Side-chain mutations in a minibinder against a DUF2188 protein

The target is a DUF2188 domain-containing protein from Cellulomonadaceae, and its sequence here may represent a single domain. The binder is a helical miniprotein of 93 residues.

Target sequence: MEVLGREEATMVQVHTIHDGGQWRNRVDGLQQGTAYDDRSCAVAAGRLIVSELGGTFYGHDVDGHVVESWASSARPRRETVTARYTA

Starting binder: SKELEELFEERAKEFEELIETSPNLSEEVREELKSDLSILENILKSGKATVKIVKKIYAIIDKSISKYRKEISHEIEDALYFLIYILLHIAKQ

Folding the sequences together gives this model.
């Protein structure tokens, strides 16, 4: 049964951005307060958000250009690993 | 969505365990973090998770975190922000 009047789930957009010598994730326009010294740590955190919620990740360089992107569907399926066990 | 509410509940329990077991938190900061969690849980339970409300709550909690950021690990910060992102995603549905 479809959910009556329910909108399709909106994909999250995450941007890893350079800010004042540190790196932050911006999630659907919300500026994250957590700042990382290492870009790779910020990227890992941002991609995790996308993998959990479904959406698109954009990694920026120090000049603000998008230099990587990645998309994922939402990850709900630890139980489905168990189901595959019986096949 | 039920899947997102379940994700929120799972991550909220993990957050509560994280702040209860962290040896580096003062009682004051621990109480502040528990208060932040309670605000988010109440918004979820109330059914009032609109985009506008979640953004206002984000600003309040972000300011609270900034007061104690040096005492709070990145793991704690990220976990708390993630709960807000789940609520925002719920609100957009």

The site on the target combines a loop running from Asp28 to Asp37 with a hydrophobic patch formed by Val27, on a strand, and Ile49 and Leu53, on a helix. The binder lays its fourth helix across both, with support from its first and third. All structures and binding effects here are computed rather than measured, and may be mistaken.

Trial 1. Mutating aspartate 62 to asparagine, in the binder's third helix, is predicted to make it a tighter binder than the starting design. The aspartate only grazes target Gly33, whereas the asparagine rests against target Gln32, as binder Tyr58 now does too. A neutral amide may suit this uncharged stretch of loop better, although some other loop contacts are lost. Asn62 is carried forward.

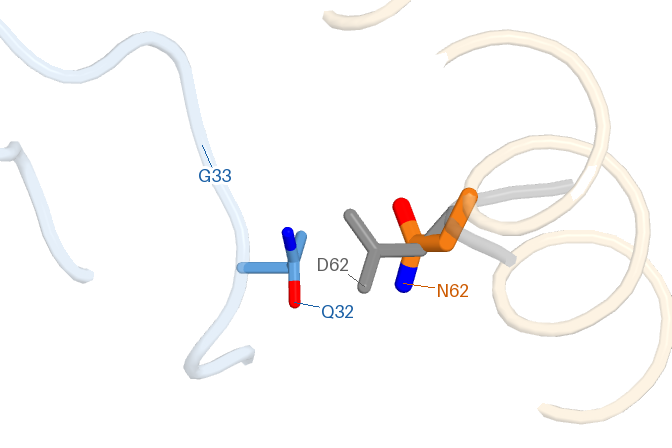
Binder aspartate 62 (gray) to asparagine (orange), with target Gln32 and Gly33 (blue). Throughout, dashed lines are the polar contacts of just the one model drawn; only those that persist from model to model count as bonds in the text.

Trial 2. Next to the best design so far, the tyrosine 58 to phenylalanine variant is predicted to bind worse. Both rings reach from the third helix to target Leu30, but phenylalanine loses the hydrogen bonds to the backbone of target Gln31 and Gln32. New bonds elsewhere apparently do not make up for the missing hydroxyl, and Tyr58 stays.

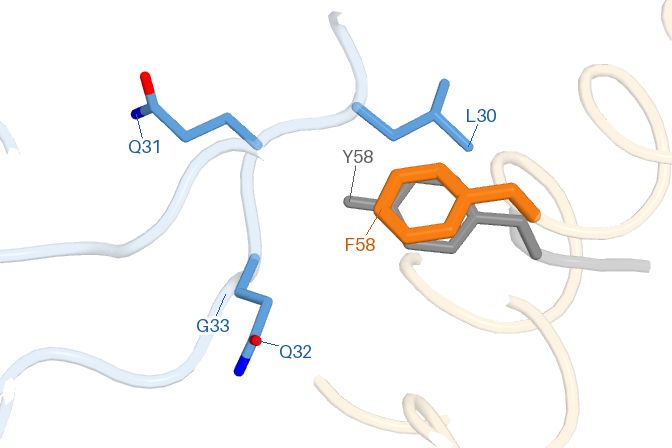
Binder tyrosine 58 to phenylalanine, with target Leu30, Gln31 and Gln32.

Trial 3. The predicted effect of leucine 7 to lysine on binding is strongly detrimental. Leu7, in the first helix, lies against target Arg77, and the variant cannot be placed reliably on the target. Repulsion between lysine and arginine may contribute. Leucine is retained.

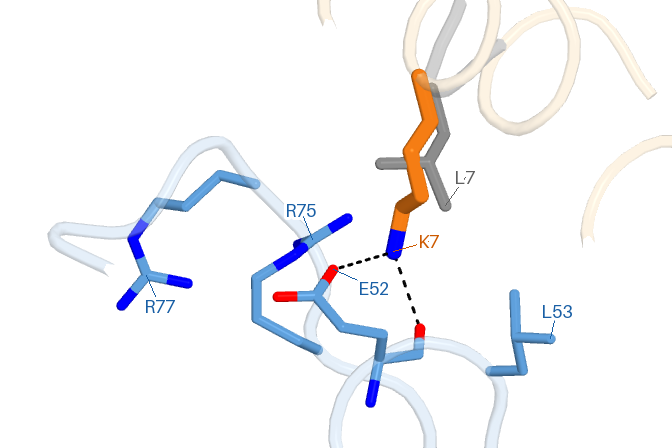
Binder leucine 7 to lysine, with target Glu52, Leu53, Arg75 and Arg77.

Trial 4. Leucine 88 to glutamate is expected to give a much looser binder than the best design so far. Leu88, in the fourth helix, touches target Asp28 and Leu30, while the variant's position is uncertain. A carboxylate probably suits neither the acidic neighbor nor the hydrophobic one, and the mutation is dropped.

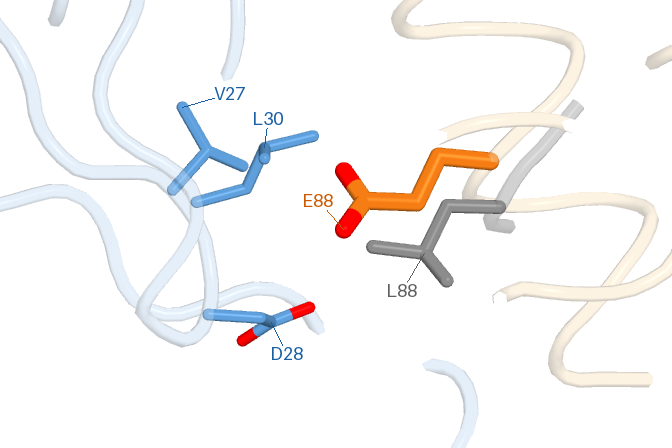
Binder leucine 88 to glutamate, with target Val27, Asp28 and Leu30.

Trial 5. A variant combining aspartate 78 to alanine, histidine 89 to glutamine and lysine 92 to phenylalanine is predicted to bind far worse. Along the fourth helix, Asp78 hydrogen-bonds to target Thr34 and Tyr36, His89 bonds to the backbone of target Thr10, and Lys92 forms a salt bridge with target Asp28. Disturbing these polar links may explain why no dependable complex emerges, but no single mutation can be blamed. None is kept.

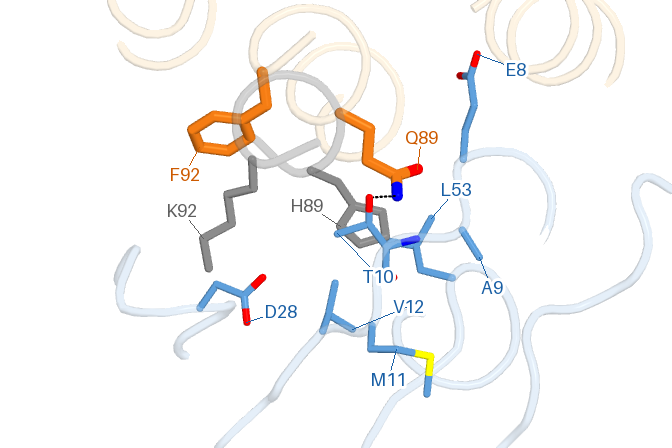
Binder histidine 89 to glutamine and lysine 92 to phenylalanine, with target Thr10, Met11 and Asp28.

Trial 6. The joint effect of isoleucine 86 to tryptophan, leucine 88 to lysine and glutamine 93 to tyrosine on modelled binding is strongly detrimental. Near the binder's C-terminus, Ile86 brushes target Leu53, Leu88 meets target Asp28 and Leu30, and Gln93 meets target Thr10. The variant has no clear placement and is discarded. As in trial 4, position 88 gains a charge, though either new aromatic ring could also be responsible.

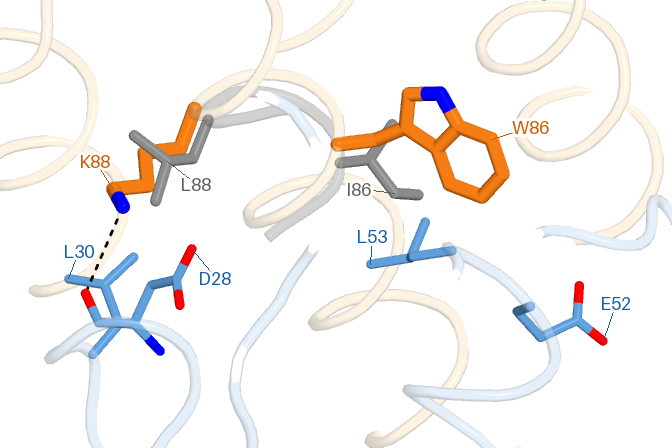
Binder leucine 88 to lysine and isoleucine 86 to tryptophan, with target Asp28, Leu30 and Leu53.

Trial 7. Glutamine 93 to arginine is predicted to loosen binding relative to the best design so far. The terminal glutamine leans on target Thr10, whereas arginine finds no lasting partner. That lost contact may account for the difference, and Gln93 stays.

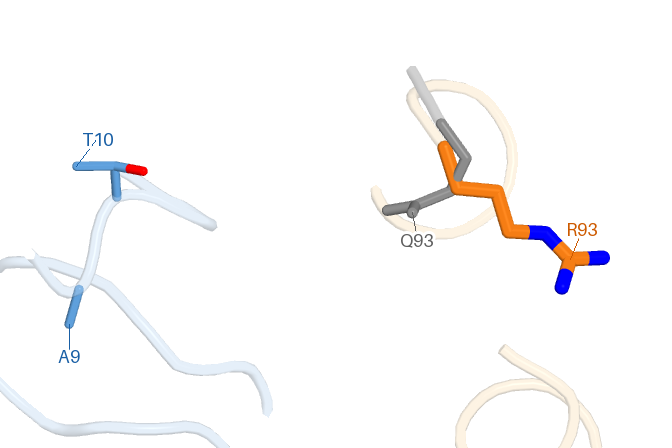
Binder glutamine 93 to arginine, with target Ala9 and Thr10.

Trial 8. The aspartate 78 to glutamate variant is computed to bind the target far worse. Aspartate hydrogen-bonds to target Thr34 and Tyr36, but glutamate yields no trustworthy arrangement. Since the charge is unchanged, the extra methylene probably spoils the geometry. Asp78 remains.

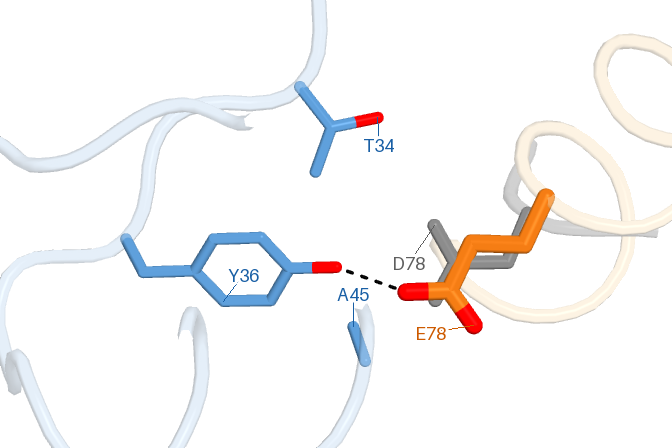
Binder aspartate 78 to glutamate, with target Thr34, Tyr36 and Ala45.

Trial 9. The effect of glutamate 77 to histidine on binding is predicted to be highly unfavorable. Binder Glu77, in the fourth helix, sits against target Thr34. A rigid ring may fit poorly there, but the variant's structure is too uncertain to tell, and it is set aside.

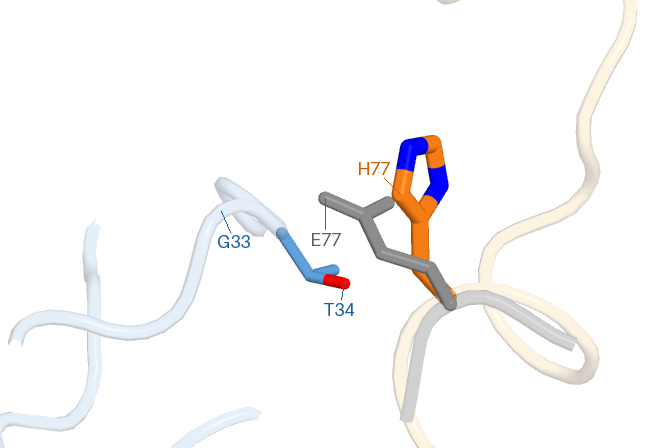
Binder glutamate 77 to histidine, with target Gly33 and Thr34.

Trial 10. Leucine 7 to tryptophan is expected to make a much looser binder. Leucine contacts target Arg77, while tryptophan, like lysine before it, leaves the complex poorly defined. Together the two trials suggest a preference for a moderately sized aliphatic side chain, and Leu7 stays.

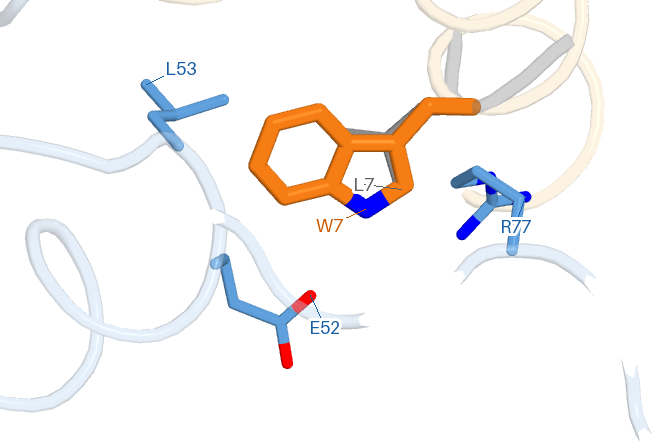
Binder leucine 7 to tryptophan, overlaid on the earlier design's pose, with target Glu52, Leu53 and Arg77.

Trial 11. Next to the best design so far, the glutamate 77 to glutamine variant is predicted to bind far better. Both side chains lie against target Thr34, so the contacts do not explain the gain. An amide may be cheaper to strip of water than a carboxylate and, unlike histidine, it preserves the original shape. Gln77 is carried forward.

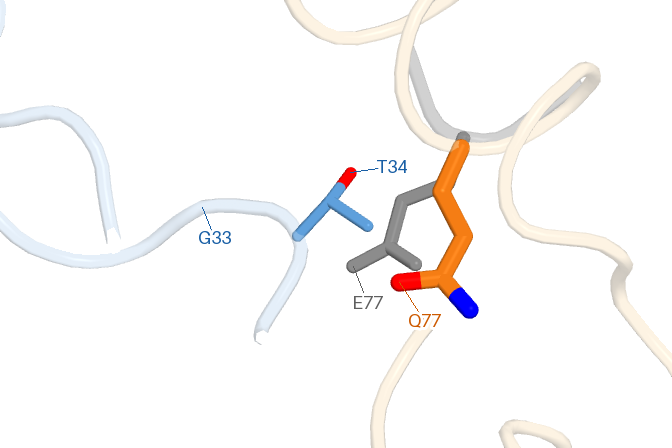
Binder glutamate 77 to glutamine, with target Gly33 and Thr34.

Trial 12. The modelled effect of isoleucine 86 to methionine on binding is favorable. Isoleucine scarcely reaches target Leu53, whereas methionine settles against it. The longer, unbranched chain probably closes a gap at the hydrophobic patch. Met86 is adopted.

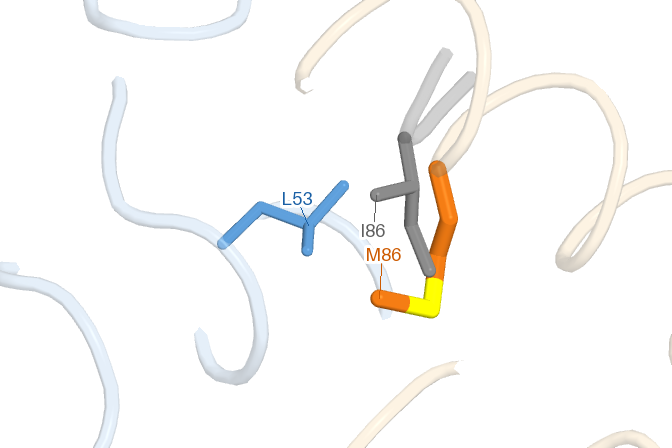
Binder isoleucine 86 to methionine, with target Leu53.

Trial 13. Tyrosine 85 to isoleucine is predicted to loosen binding greatly. From the fourth helix, tyrosine spans target Val27, Leu30 and Ile49, while isoleucine reaches only Val27 and Gln32. The smaller side chain seems unable to bridge the hydrophobic surface, and binder Tyr85 is retained.

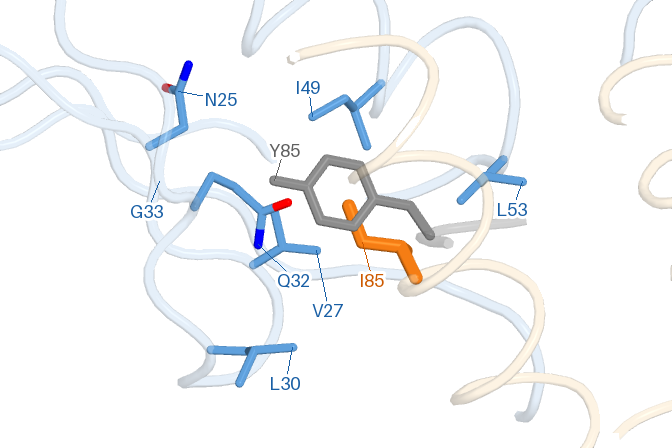
Binder tyrosine 85 to isoleucine, with target Val27, Leu30, Gln32 and Ile49.

Trial 14. The aspartate 78 to phenylalanine variant is expected to bind far worse than the best design so far. It trades hydrogen bonds to target Thr34 and Tyr36 for nonpolar contact with target Ala45, Leu48 and Ile49. The added packing apparently cannot replace the polar hold on the loop, so Asp78 stays.

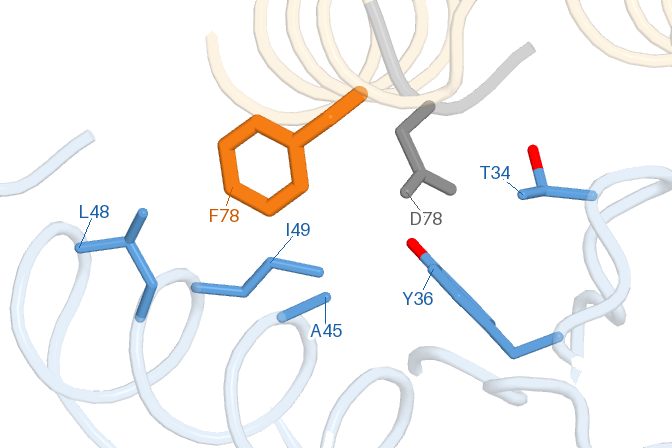
Binder aspartate 78 to phenylalanine, with target Thr34, Tyr36, Ala45, Leu48 and Ile49.

Trial 15. The combined effect of leucine 25 to valine, tyrosine 58 to asparagine and aspartate 78 to phenylalanine on predicted binding is detrimental. Position 25, in a binder loop, has no stable target contact before or after. Asn58 keeps only the contact with target Leu30, and Phe78 again moves to the target helix. New hydrogen bonds from binder Asn62 to the backbone of target Gln31 and Gly33 may explain why the loss is smaller than in trial 14. The set is not kept.

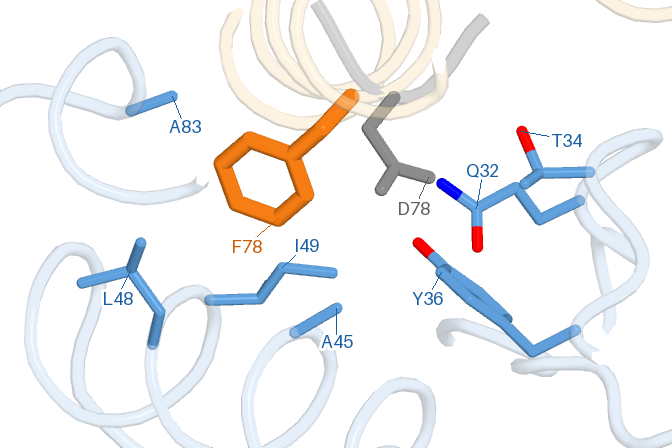
Binder aspartate 78 to phenylalanine, with target Gln32, Thr34, Tyr36, Ala45, Leu48 and Ile49.

Trial 16. Tyrosine 58 to asparagine alone is computed to give a much looser binder. Asparagine still touches target Leu30 and bonds to the Gln31 backbone, but it loses target Gln32, to which binder Asn62 and Tyr81 also stop hydrogen-bonding. In this setting the shorter side chain seems to weaken a shared network. Tyr58 stays.

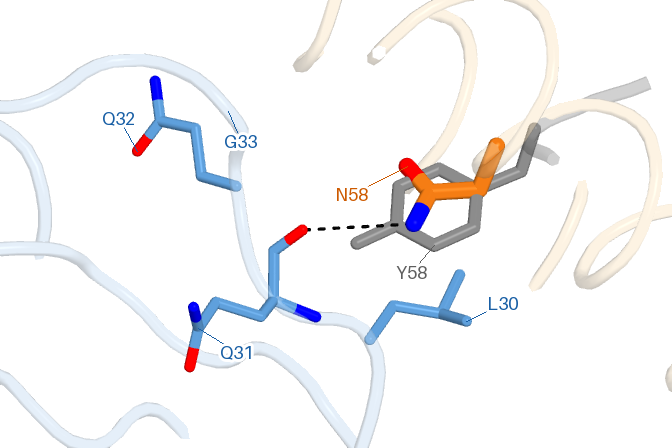
Binder tyrosine 58 to asparagine, with target Leu30, Gln31 and Gln32.

Trial 17. Next to the best design so far, the tyrosine 81 to aspartate variant is predicted to bind far worse. This fourth-helix tyrosine covers target Gln32 and Gly33 and bonds to the Gln32 backbone. Aspartate hydrogen-bonds to target Gln32 and Thr34 but no longer covers Gly33, and binder Tyr58 switches backbone partners. A flat ring probably suits the backbone exposed at a glycine, and Tyr81 is retained.

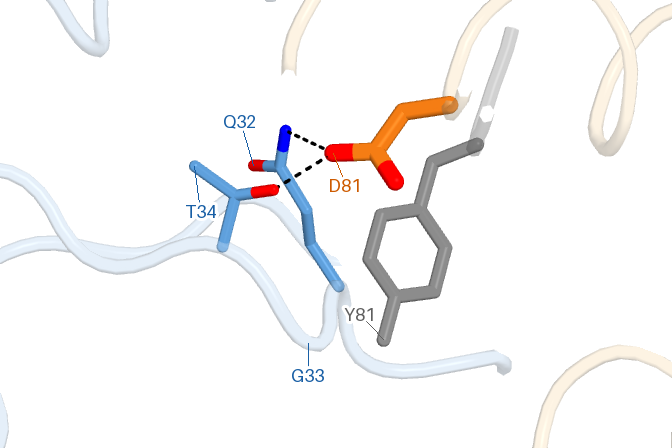
Binder tyrosine 81 to aspartate, with target Gln32, Gly33 and Thr34.

Trial 18. The expected effect of arginine 11 to leucine on binding is strongly detrimental. Arg11, in the first helix, forms a salt bridge with target Glu52, whereas leucine makes no persistent contact. The bridge appears to outweigh any repulsion from nearby target Arg75 and Arg77. Arg11 remains.

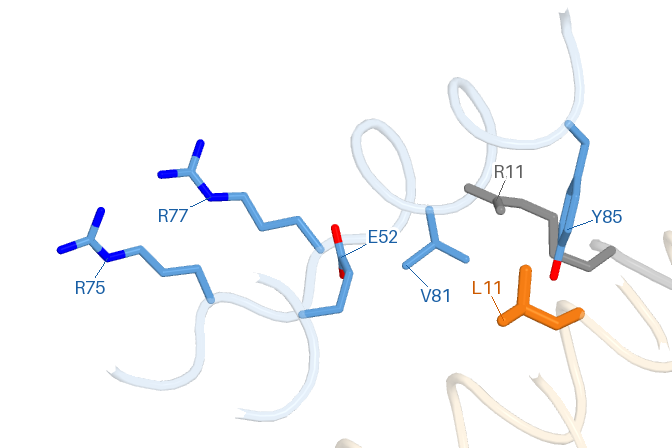
Binder arginine 11 to leucine, with target Glu52, Arg75 and Arg77.

Trial 19. Together, tyrosine 58 to asparagine, histidine 74 to tyrosine and phenylalanine 82 to leucine are predicted to make a tighter binder than the best design so far. In the fourth helix, Tyr74 keeps histidine's contacts with target Thr34, Ala35 and Tyr36 and adds a hydrogen bond to the Asp37 backbone. Leu82 stays against target Ile49 and Glu52 but loses Leu53. Asn58 again gives up target Gln32, while binder Asn62 shifts to the backbone of target Gln31 and Gly33. Since Asn58 alone fares poorly, one or both companions presumably compensate, but neither is tested separately. All three are kept.

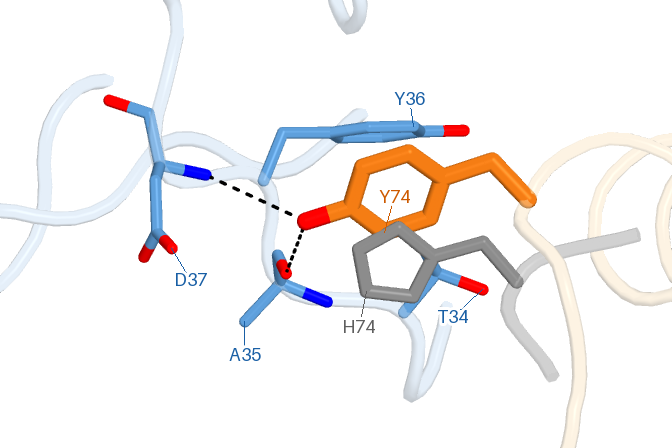
Binder histidine 74 to tyrosine, with target Thr34, Ala35, Tyr36 and Asp37.

The best design overall comes from trial 19. It carries Asn58, Asn62, Tyr74, Gln77, Leu82 and Met86, has a confidently modelled interface, and is predicted to bind far better than the starting design.

Final binder: SKELEELFEERAKEFEELIETSPNLSEEVREELKSDLSILENILKSGKATVKIVKKINAIINKSISKYRKEISYEIQDALYLLIYMLLHIAKQ

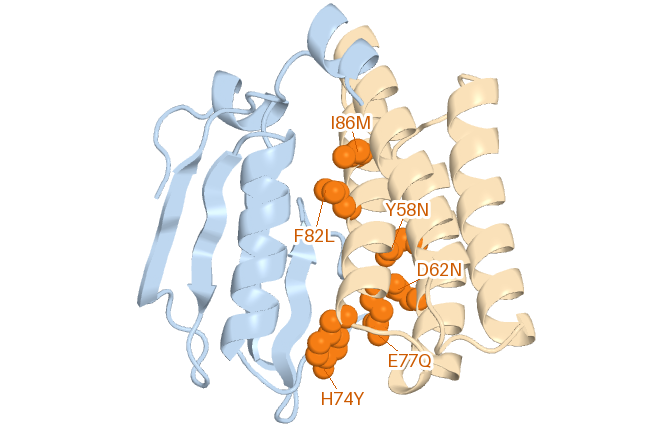
The final complex, with the target pale blue, the binder pale orange and side chains that differ from the start as orange spheres.

Along the target loop, the predictions favor neutral amides at binder positions 62 and 77, a short aspartate at 78 facing target Tyr36, and tyrosine at 81 over target Gly33. Position 58 favors tyrosine when mutated alone, with asparagine coming out ahead only alongside Tyr74 and Leu82. Over the target's Val27, Leu30, Ile49 and Leu53, they favor a broad aromatic ring at binder position 85, a long nonpolar chain at 86 and leucine at 88. Salt bridges from binder Arg11 to target Glu52 and from binder Lys92 to target Asp28 complete the interface, although only the first is tested alone. The predictions argue against lengthening Asp78 or making it hydrophobic, shrinking the tyrosines at 81 and 85, placing charge at 7 or 88, and introducing tryptophan at 7, histidine at 77 or arginine at 93.